The VH and VL chains of the antibody Fv described here met their target on a patch built around the end of its chain: a helix close to the C-terminus, the last residue just after it, and several loops alongside. The target was a sugar 3,4-ketoisomerase from Hymenobacteraceae, and the sequence shown may be one domain of it. All structures and effects below were computed from modelled interfaces; none was measured by experiment.

Target: MERKSTKLFRIATPAGLGPIPEKEPLNGRPNSENGIHRVCVTSPVMMTSEPQLLPLRHLPDAAGTLISTQDAAGLPFAVQRVFWVFASAQGTQRGGHAHRTTQELLVVLQGTVRVETQTAQGRKTFELTGPTQSLYIPPLCWITVHPSANAVLCCMTSTVFNEADYIREYSIFQNELR

Starting VH and VL: VH: QVQLQQPGTDLVKPGASVKLSCKASGYTLTGLGLHWVKQRPGQGLEWIGNIYPVINLINQNEKFKNKATLTVDKSSSTAYMHLSSLTSEDSAVYYCAIPHSTMEYWGQGTTLTVSS VL: DIVMTQSQKFMSTSVGDRVSVTCKASQNVENVVAWYQQKPGQSPKALIYSASKRYSGVPDRFTGSGSGTDFTLTISDVQSEDLTEYFCEQFYSTTSTFGGGTKLEIK

This is the structural model for those sequences.
Amino acid sequence: MERKSTKLFRIATPAGLGPIPEKEPLNGRPNSENGIHRVCVTSPVMMTSEPQLLPLRHLPDAAGTLISTQDAAGLPFAVQRVFWVFASAQGTQRGGHAHRTTQELLVVLQGTVRVETQTAQGRKTFELTGPTQSLYIPPLCWITVHPSANAVLCCMTSTVFNEADYIREYSIFQNELR
Amino acid sequence: QVQLQQPGTDLVKPGASVKLSCKASGYTLTGLGLHWVKQRPGQGLEWIGNIYPVINLINQNEKFKNKATLTVDKSSSTAYMHLSSLTSEDSAVYYCAIPHSTMEYWGQGTTLTVSS
Amino acid sequence: DIVMTQSQKFMSTSVGDRVSVTCKASQNVENVVAWYQQKPGQSPKALIYSASKRYSGVPDRFTGSGSGTDFTLTISDVQSEDLTEYFCEQFYSTTSTFGGGTKLEIK
Repeated sequence: MERKSTKLFRIATPAGLGPIPEKEPLNGRPNSENGIHRVCVTSPVMMTSEPQLLPLRHLPDAAGTLISTQDAAGLPFAVQRVFWVFASAQGTQRGGHAHRTTQELLVVLQGTVRVETQTAQGRKTFELTGPTQSLYIPPLCWITVHPSANAVLCCMTSTVFNEADYIREYSIFQNELR
Repeated sequence: QVQLQQPGTDLVKPGASVKLSCKASGYTLTGLGLHWVKQRPGQGLEWIGNIYPVINLINQNEKFKNKATLTVDKSSSTAYMHLSSLTSEDSAVYYCAIPHSTMEYWGQGTTLTVSS
Repeated sequence: DIVMTQSQKFMSTSVGDRVSVTCKASQNVENVVAWYQQKPGQSPKALIYSASKRYSGVPDRFTGSGSGTDFTLTISDVQSEDLTEYFCEQFYSTTSTFGGGTKLEIK
């Protein structure tokens, strides 16, 4: 009943987007466009056991590009926590962990990030170069993150912070993953 | 703390099927891999496979691909192994096990006897 | 499949001695090896993971070593309860395999 969505986004903003992926950006706004550019709720991306790049729905126009998510539409999970990391020192490595149950999406908002992953299926390396794609990290996936000096890395997770869900020692990860 | 409970014995006839259970108690089963291991009398240990419910992943020894089927009922925290077309070679103790952090939990094993 | 070979099926030792149980992998398994103790009529008890790391509660007299293809479980100051069977296991490949076992017996 609330009409906050018409205030914050100022449009008929879709999540899970209708006749997918139909979009009418509209002038970047959720427009409001009167053509029915309704967000059609799509099924969430199926969970997988492997990391993968996922495109993010984006709405370019003359003022720039909007990327939004709501109601878990187009994402493999409902987001419970968001954080971002910036101002990394030269040569910094981050991560060095896996999660027992938490799923993550990594999006580089500025700069570039290289992510090394390991699952039961093997190792893969990913390059994140811009905000229109995300990297899905499943549970039981060890990651090591190598940001550029100017990188801003946003992480969205399926759970609130819970230290018991982290595996922070590689030998324990190998032993639990076997 | 994880504890794994298995029935102690089961006696079945050749050609039948059996569903062995491993009930976990504790809070972490869904994020843990659960393994099944076979041990014939007087013989060593043989890995059958494992299951990771949180990512719907099953790995299985090819030797058992057509013999054993692994499932988990998350609501009861119980893992199952279905063994089909039983022969005397299937007579063994079957263990379930969960490695977790610096611990590894083992059930007491189910002794399966296939006899006519 | 990766074969794990414990070349000695039986080894004789005495209480207070130092004994080493060996295990050889048919190919490089890095450090992805575990060791188990099994007493008659009981389930296996995990001793070592990652070739050299003790599980919680495992006495300091149990030490694992090796990498690649050659692995050793060493028991220093052998106790009477240690006179039982030991297995190595690799998890490097998607199909785990165990060694054939080594029984420690009183000399």

Residues are numbered sequentially along each chain, not by an antibody scheme. The helix offered the target's S171, I172, N175, E176 and L177, a mostly polar surface, and the chain ended at the target's R178. Beside them lay loops carrying R100 and T101, Q121, and P139 and L140. In the starting model, R178 was the hub: VH E104 and VL E89 formed salt bridges with it, VL F91 and VH H35 packed against it, and VH N50 hydrogen-bonded to its backbone. VH V54 and I55 covered the greasier loop around P139 and L140.

## VL F91->Q

This variant carried a single CDR-L3 mutation, F91->Q, and its predicted effect was strongly negative relative to the parent sequence, here the starting design. VL F91 had lain against the target's R178. With glutamine, the model gave no reliable placement of the binder, so no replacement contact could be read. A likely reason is the loss of a flat aromatic face, which suits the long, charged side chain of arginine better than a small polar amide does. F91 was kept.

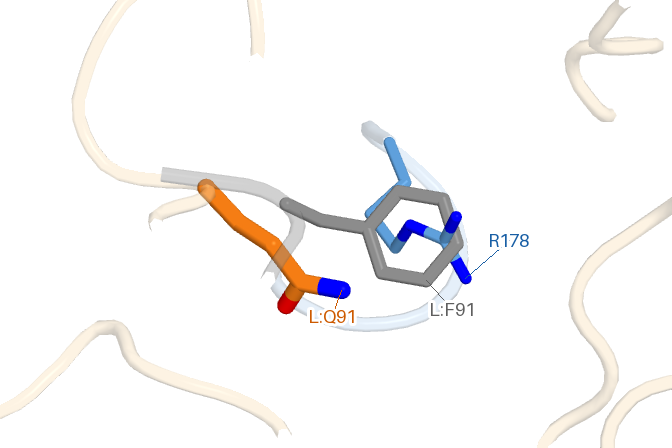
VL F91->Q beside the target's R178, with the old side chain in gray, the new one in orange and the target in blue. The close-ups each come from a single predicted structure, whose polar contacts are dashed; the text goes by what most predictions agree on, which may be fewer bonds.

## VH H35->W

In CDR-H1, H35->W was predicted to impair binding severely compared with the same parent sequence. VH H35 had also packed on the target's R178, from the heavy-chain side. Once tryptophan took its place, the predicted complex could not be trusted and its contacts were undefined. Tryptophan is much larger than histidine, so crowding is a reasonable inference, though not one the model could confirm. H35 stayed.

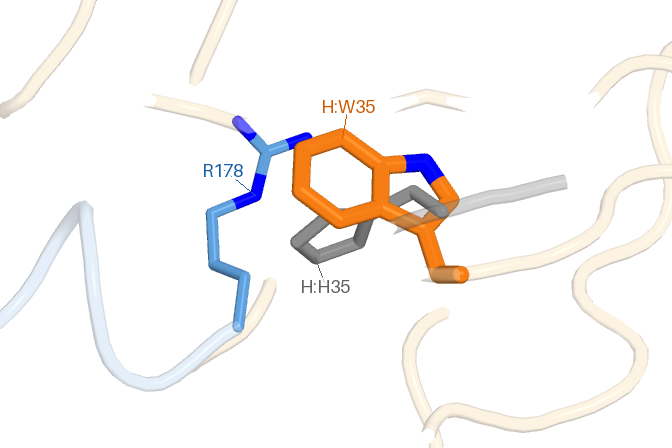
VH H35->W, shown with the target's R178.

## VH S101->W + VH E104->Y + VL F91->R

This variant combined two CDR-H3 mutations with one in CDR-L3, and it was predicted to bind far worse than the parent sequence. Before the change, VH S101 made a hydrogen bond through its backbone to the target's E176, VH E104 held a salt bridge with the target's R178, and VL F91 packed on that same arginine. No dependable binding mode emerged afterwards. The charge balance probably suffered: an acid facing R178 was removed and another arginine was added nearby. The three mutations were not separated, so none can be blamed alone, and all were dropped.

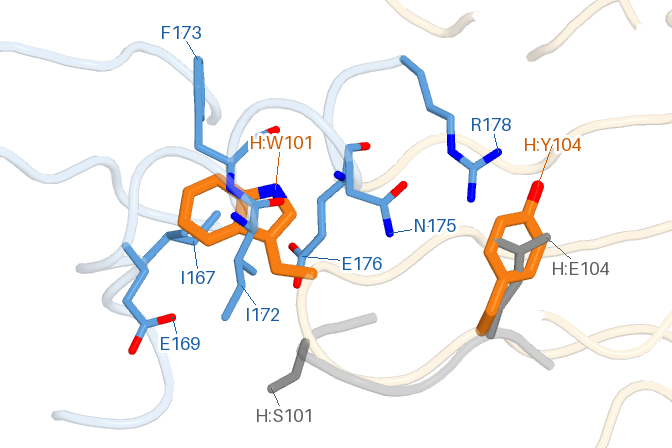
VH S101->W and E104->Y laid onto the parent pose, near the target's N175, E176 and R178.

## VH P99->K + VH H100->G + VH S101->Y

Three neighboring CDR-H3 residues changed together here, and the predicted effect was again strongly negative. In the parent sequence, VH P99 packed on the target's N175, H100 packed on the target's R100, and the S101 backbone reached E176. The variant had no well-defined predicted interface. Glycine has no side chain with which to replace the H100 contact, which may have contributed, but the share of each mutation is unknown. The parent loop was retained.

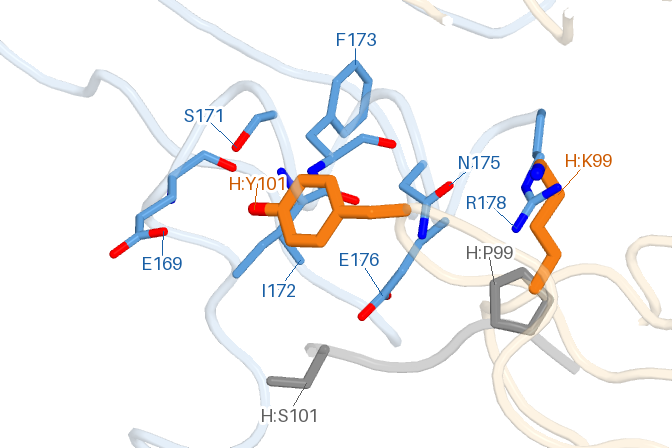
VH P99->K and S101->Y laid onto the parent pose, near the target's N175, E176 and R178.

## VH N50->D + VH L57->V + VH T102->L

With two mutations in CDR-H2 and one in CDR-H3, this variant was predicted to bind much worse than the parent sequence. The main contact at stake was the hydrogen bond from the VH N50 side chain to the backbone of the target's R178. VH L57 only grazed the target's A120 and Q121, and T102 only touched I172. The new model was too uncertain to show what replaced them. Aspartate is close to asparagine in size but carries a charge in place of a neutral amide, so it may not have preserved the N50 bond. The other two mutations could also have mattered, and none was carried forward.

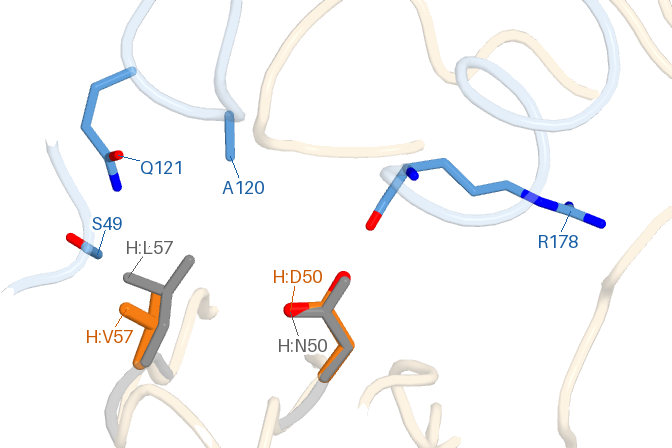
VH N50->D and L57->V laid onto the parent pose, with the target's S49, A120, Q121 and R178.

## VH S101->E

At the center of CDR-H3, S101->E was predicted to improve binding over the parent sequence. The backbone hydrogen bond to the target's E176 survived and a second one, to N175, appeared. The glutamate side chain also formed a salt bridge with the target's R100, a natural pairing of opposite charges and the likeliest source of the gain, even though the new acid sat close to the like-charged E176. Elsewhere, the VH M103 backbone bonded to N175, VL E30 paired with the target's R123, and VL Y55 packed on N175, while VH H100 lost its packing on R100. E101 became part of the parent sequence.

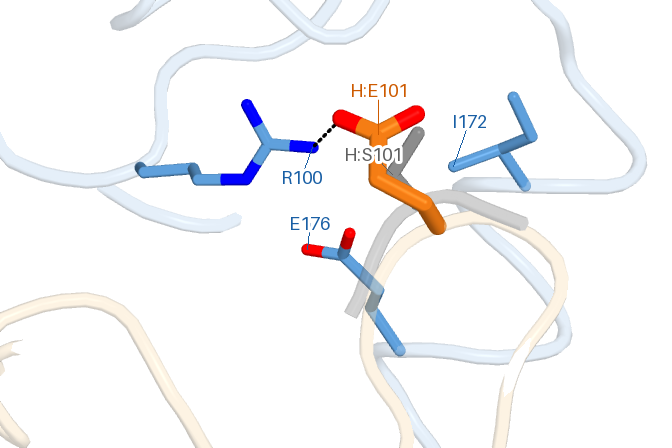
VH S101->E near the target's R100, I172 and E176.

## VH I55->L + VH H100->F + VH M103->E + VL S93->R

This four-mutation variant touched CDR-H2, CDR-H3 and CDR-L3, and its predicted effect was positive. VH L55 packed on the target's S49 and P139 just as I55 had. VH H100 had hydrogen-bonded to the target's E176; F100 instead packed on R100 and E176. VH E103 kept the backbone bond to N175 that M103 had made. VL S93 had lacked a steady contact, whereas R93 packed on the target's Q121 and hydrogen-bonded to its backbone.

There were costs: VH H35 and N50 lost their contacts with R178, and VH Y52 its packing on L177. The longer reach of VL R93 plausibly helped to offset them, but the mutations were never tested singly. All four were carried forward.

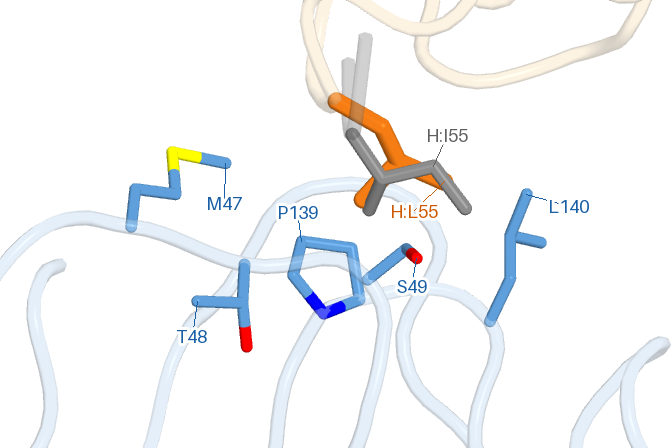
VH I55->L among the target's M47, T48, S49, P139 and L140.

## VH G31->F + VH F100->Y + VH E104->T

Compared with the updated parent sequence, this variant was predicted to bind far worse. Several contacts looked favorable: VH F31 packed on the target's R100 and T101, Y100 covered R100 and E176 as F100 had, and H35 and N50 regained R178. Against that, VH T104 only brushed N175 and R178 where E104 had formed a salt bridge. VH V54 also lost T101 and P139, and VL Y49 lost N175. The missing acid opposite R178 is the most plausible cause, since threonine is uncharged, but the three mutations came together. All were discarded.

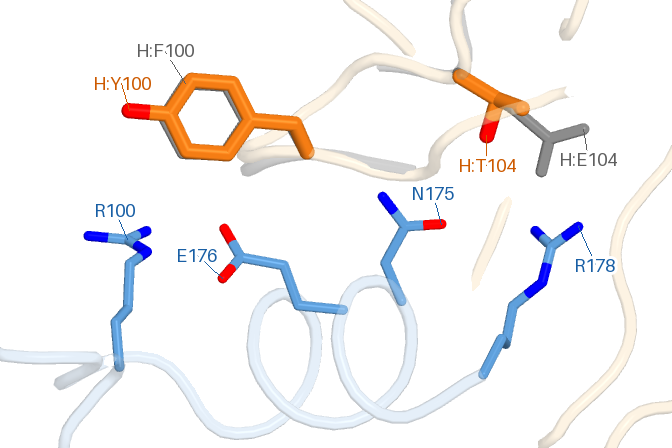
VH F100->Y and E104->T near the target's R100, N175, E176 and R178.

## VH T30->G + VH G31->L + VH N50->E + VH F100->I

Two CDR-H1 mutations, one in CDR-H2 and one in CDR-H3 gave a variant whose predicted effect was strongly negative. In the parent sequence, VH F100 was the firm contact of the four, packing on the target's R100 and E176. VH T30 and G31 lay lightly over the loop around T101, and N50 was merely near R178. The variant's pose was unreliable, so the new contacts are unknown. Isoleucine is greasy but not aromatic, and may have been a poorer partner for the charged R100. The cause cannot be assigned further, and the parent sequence stood.

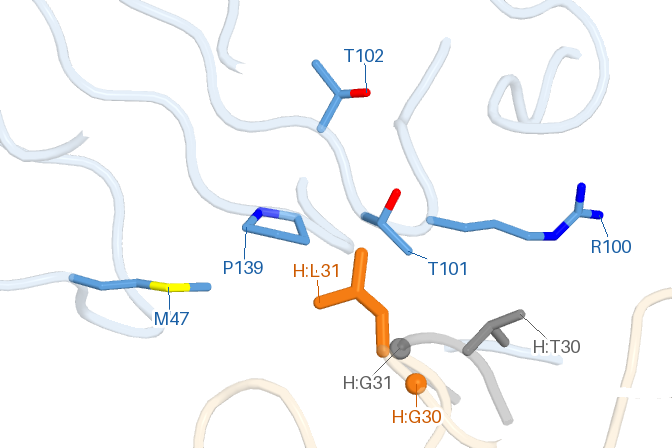
VH T30->G and G31->L laid onto the parent pose, near the target's M47, R100, T101, T102 and P139.

## VH E101->K

Reversing the charge at this CDR-H3 position, E101->K, was predicted to leave binding essentially unchanged. In the current parent sequence, VH E101 touched the target through backbone hydrogen bonds to N175 and E176, and its earlier salt bridge with R100 was no longer seen. K101 made the same two backbone bonds, which may be why so drastic a swap mattered so little. VL N31 gained a hydrogen bond to the target's Q174, without a clear overall benefit. E101 was retained.

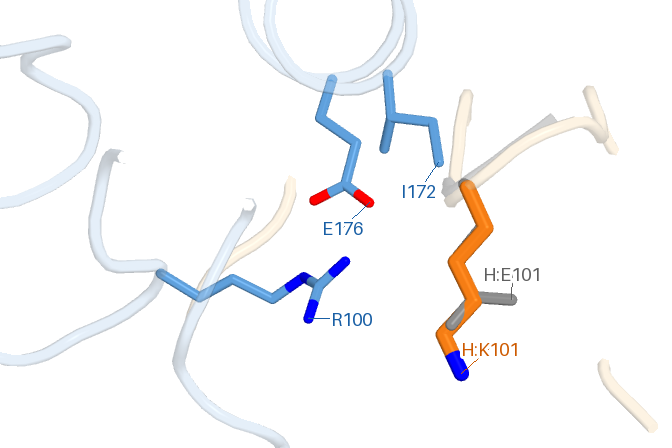
VH E101->K near the target's R100, I172 and E176.

## VH E101->S

Returning this position to serine, E101->S, was predicted to impair binding relative to the parent sequence. The backbone bonds to the target's N175 and E176 were again intact. VH H35 regained its packing on R178 and VL N31 bonded to Q174, while VH V54 lost T101. These contacts do not account convincingly for the decline. E101 remained.

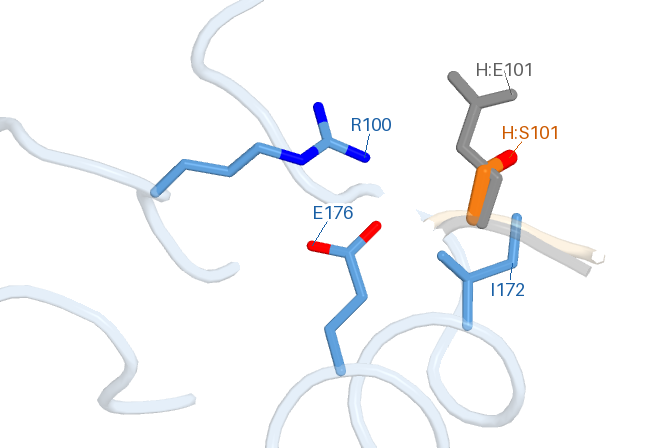
VH E101->S near the target's R100, I172 and E176.

## VH Y52->R

In CDR-H2, Y52->R was predicted to bind better than the parent sequence. VH Y52 had packed on the target's L140 and hydrogen-bonded to the backbone of L177 and R178. R52 still packed on L140, but its side chain now bonded to the backbone of E176, and VH N50 recovered its bond to the backbone of R178. Arginine's long side chain, part greasy and part charged, probably suited a site that joins a leucine to polar backbone. R52 entered the parent sequence.

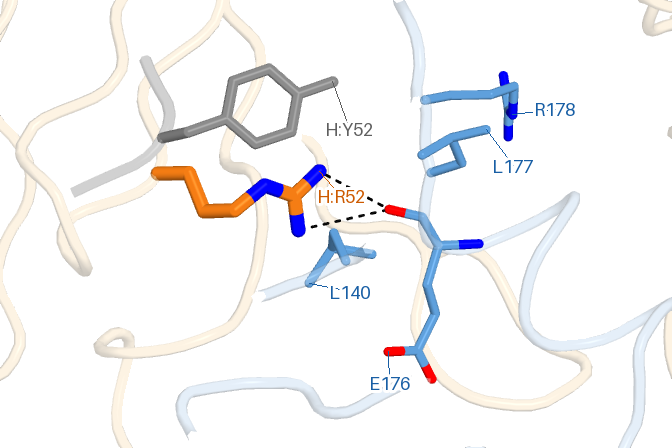
VH Y52->R near the target's L140, E176, L177 and R178.

## VL Y55->F

This CDR-L2 mutation, Y55->F, was predicted to make no appreciable difference. VL Y55 had packed on the target's N175 and hydrogen-bonded to N175 and R178. Phenylalanine, which lacks the hydroxyl, kept only the packing. The aromatic ring therefore seems to have carried most of this residue's value. Tyrosine was kept for the time being.

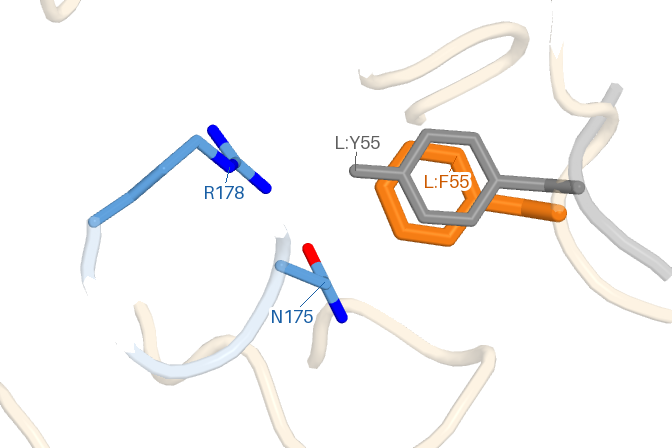
VL Y55->F near the target's N175 and R178.

## VL Y55->F + VL T94->S + VL S96->G

Here Y55->F returned alongside two CDR-L3 mutations, and the variant was predicted to improve binding. VL F55 again packed on the target's N175. VL T94 had packed on Q121, while S94 hydrogen-bonded to it. Position 96 had no steady target contact with either residue. VH P99 newly packed on R178, yet VL E89 lost its salt bridge there. Because Y55->F alone had been neutral, the gain probably depended on T94->S, S96->G or the combination, and the contacts do not say which. All three joined the parent sequence.

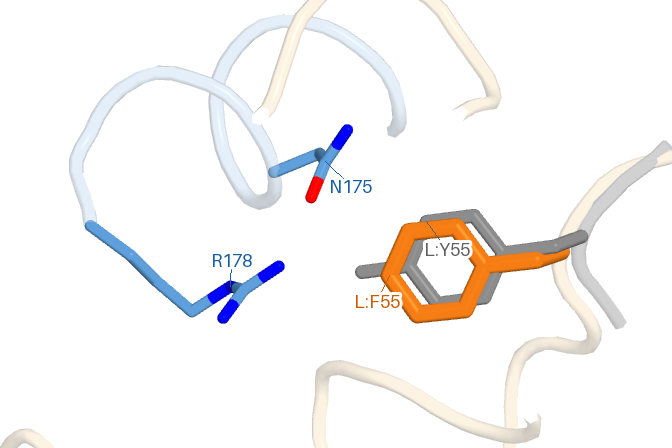
VL Y55->F, from the three-mutation variant, near the target's N175 and R178.

## VH R52->H + VH P99->K + VH E104->D + VL R93->L

This variant changed CDR-H2, CDR-H3 and CDR-L3 at once, and was predicted to bind far worse than the parent sequence. VH H52 barely reached the target's L140 and lost the bond to E176. VH K99 still packed on N175 and R178, but brought a positive charge close to R178. VH D104 made no steady contact, and N50 lost its bond to the R178 backbone. VL L93 still packed on Q121. Aspartate is one carbon shorter than glutamate, which may explain the lost salt bridge, though four simultaneous mutations prevent firm blame. None was kept.

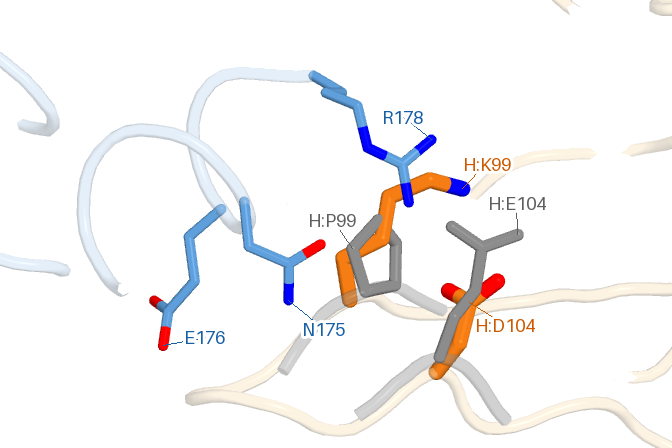
VH P99->K and E104->D near the target's N175, E176 and R178.

## VH E101->S

The same mutation, E101->S, was made again in the newer parent sequence, and this time its predicted effect was close to nil. The backbone hydrogen bonds to the target's N175 and E176 were unchanged, which fits a small effect. Why serine had looked worse in the earlier background remains unexplained. E101 was kept.

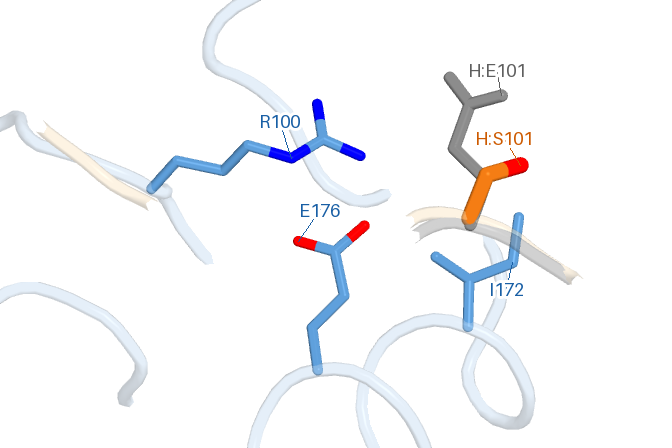
VH E101->S near the target's R100, I172 and E176, in the newer parent sequence.

## The resulting design

The best design was therefore the parent sequence that already carried VL F55, S94 and G96. It combined them with VL R93 and with VH R52, L55, F100, E101 and E103. It was predicted to bind far better than the starting design, with a confidently modelled interface.

Final VH and VL: VH: QVQLQQPGTDLVKPGASVKLSCKASGYTLTGLGLHWVKQRPGQGLEWIGNIRPVLNLINQNEKFKNKATLTVDKSSSTAYMHLSSLTSEDSAVYYCAIPFETEEYWGQGTTLTVSS VL: DIVMTQSQKFMSTSVGDRVSVTCKASQNVENVVAWYQQKPGQSPKALIYSASKRFSGVPDRFTGSGSGTDFTLTISDVQSEDLTEYFCEQFYRSTGTFGGGTKLEIK

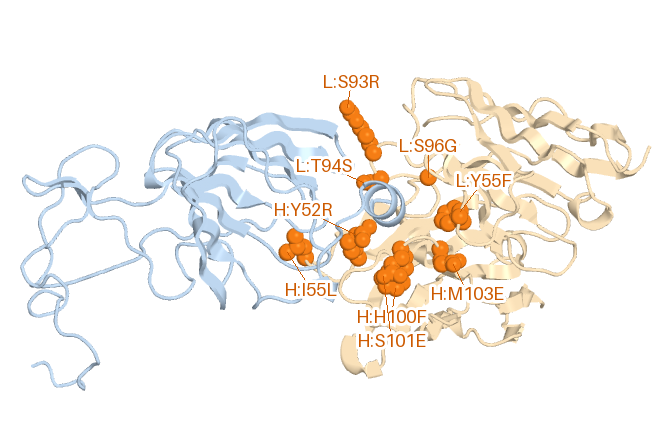
The whole final complex, with the target in pale blue, the binder in pale orange and the side chains that differ from the start as orange spheres.

## What this target favored in a binder

The predictions favored a binder that surrounded the target's R178 with complementary chemistry. An aromatic residue at VL 91 had the clearest support, since F91->Q alone was strongly negative. Glutamate at VH 104 was the preferred acid: tyrosine, threonine and aspartate all appeared in much worse variants, although always with other mutations. Histidine suited VH 35, where tryptophan alone failed. Asparagine at VH 50 could bond to the R178 backbone, and both acidic replacements occurred in poor combinations, yet one improved variant lacked that bond.

Along the helix, VH 101 worked mainly through its backbone, so its side chain was negotiable: glutamate helped at first, but lysine and, later, serine were neutral against it. VL 55 needed an aromatic ring more than a hydroxyl. Arginine at VH 52 was favored for spanning L140 and the E176 backbone.

On the loops, an aromatic residue at VH 100 suited the target's R100, and a greasy one at VH 55 suited P139. Arginine at VL 93 and serine at VL 94 both met Q121, though their separate contributions are unproven.

The predictions advised against added positive charge near R178, as with lysine at VH 99 or arginine at VL 91, and against losing the acid at VH 104. Larger residues at VH 31 also appeared only in poor variants, but never alone, so that warning is tentative.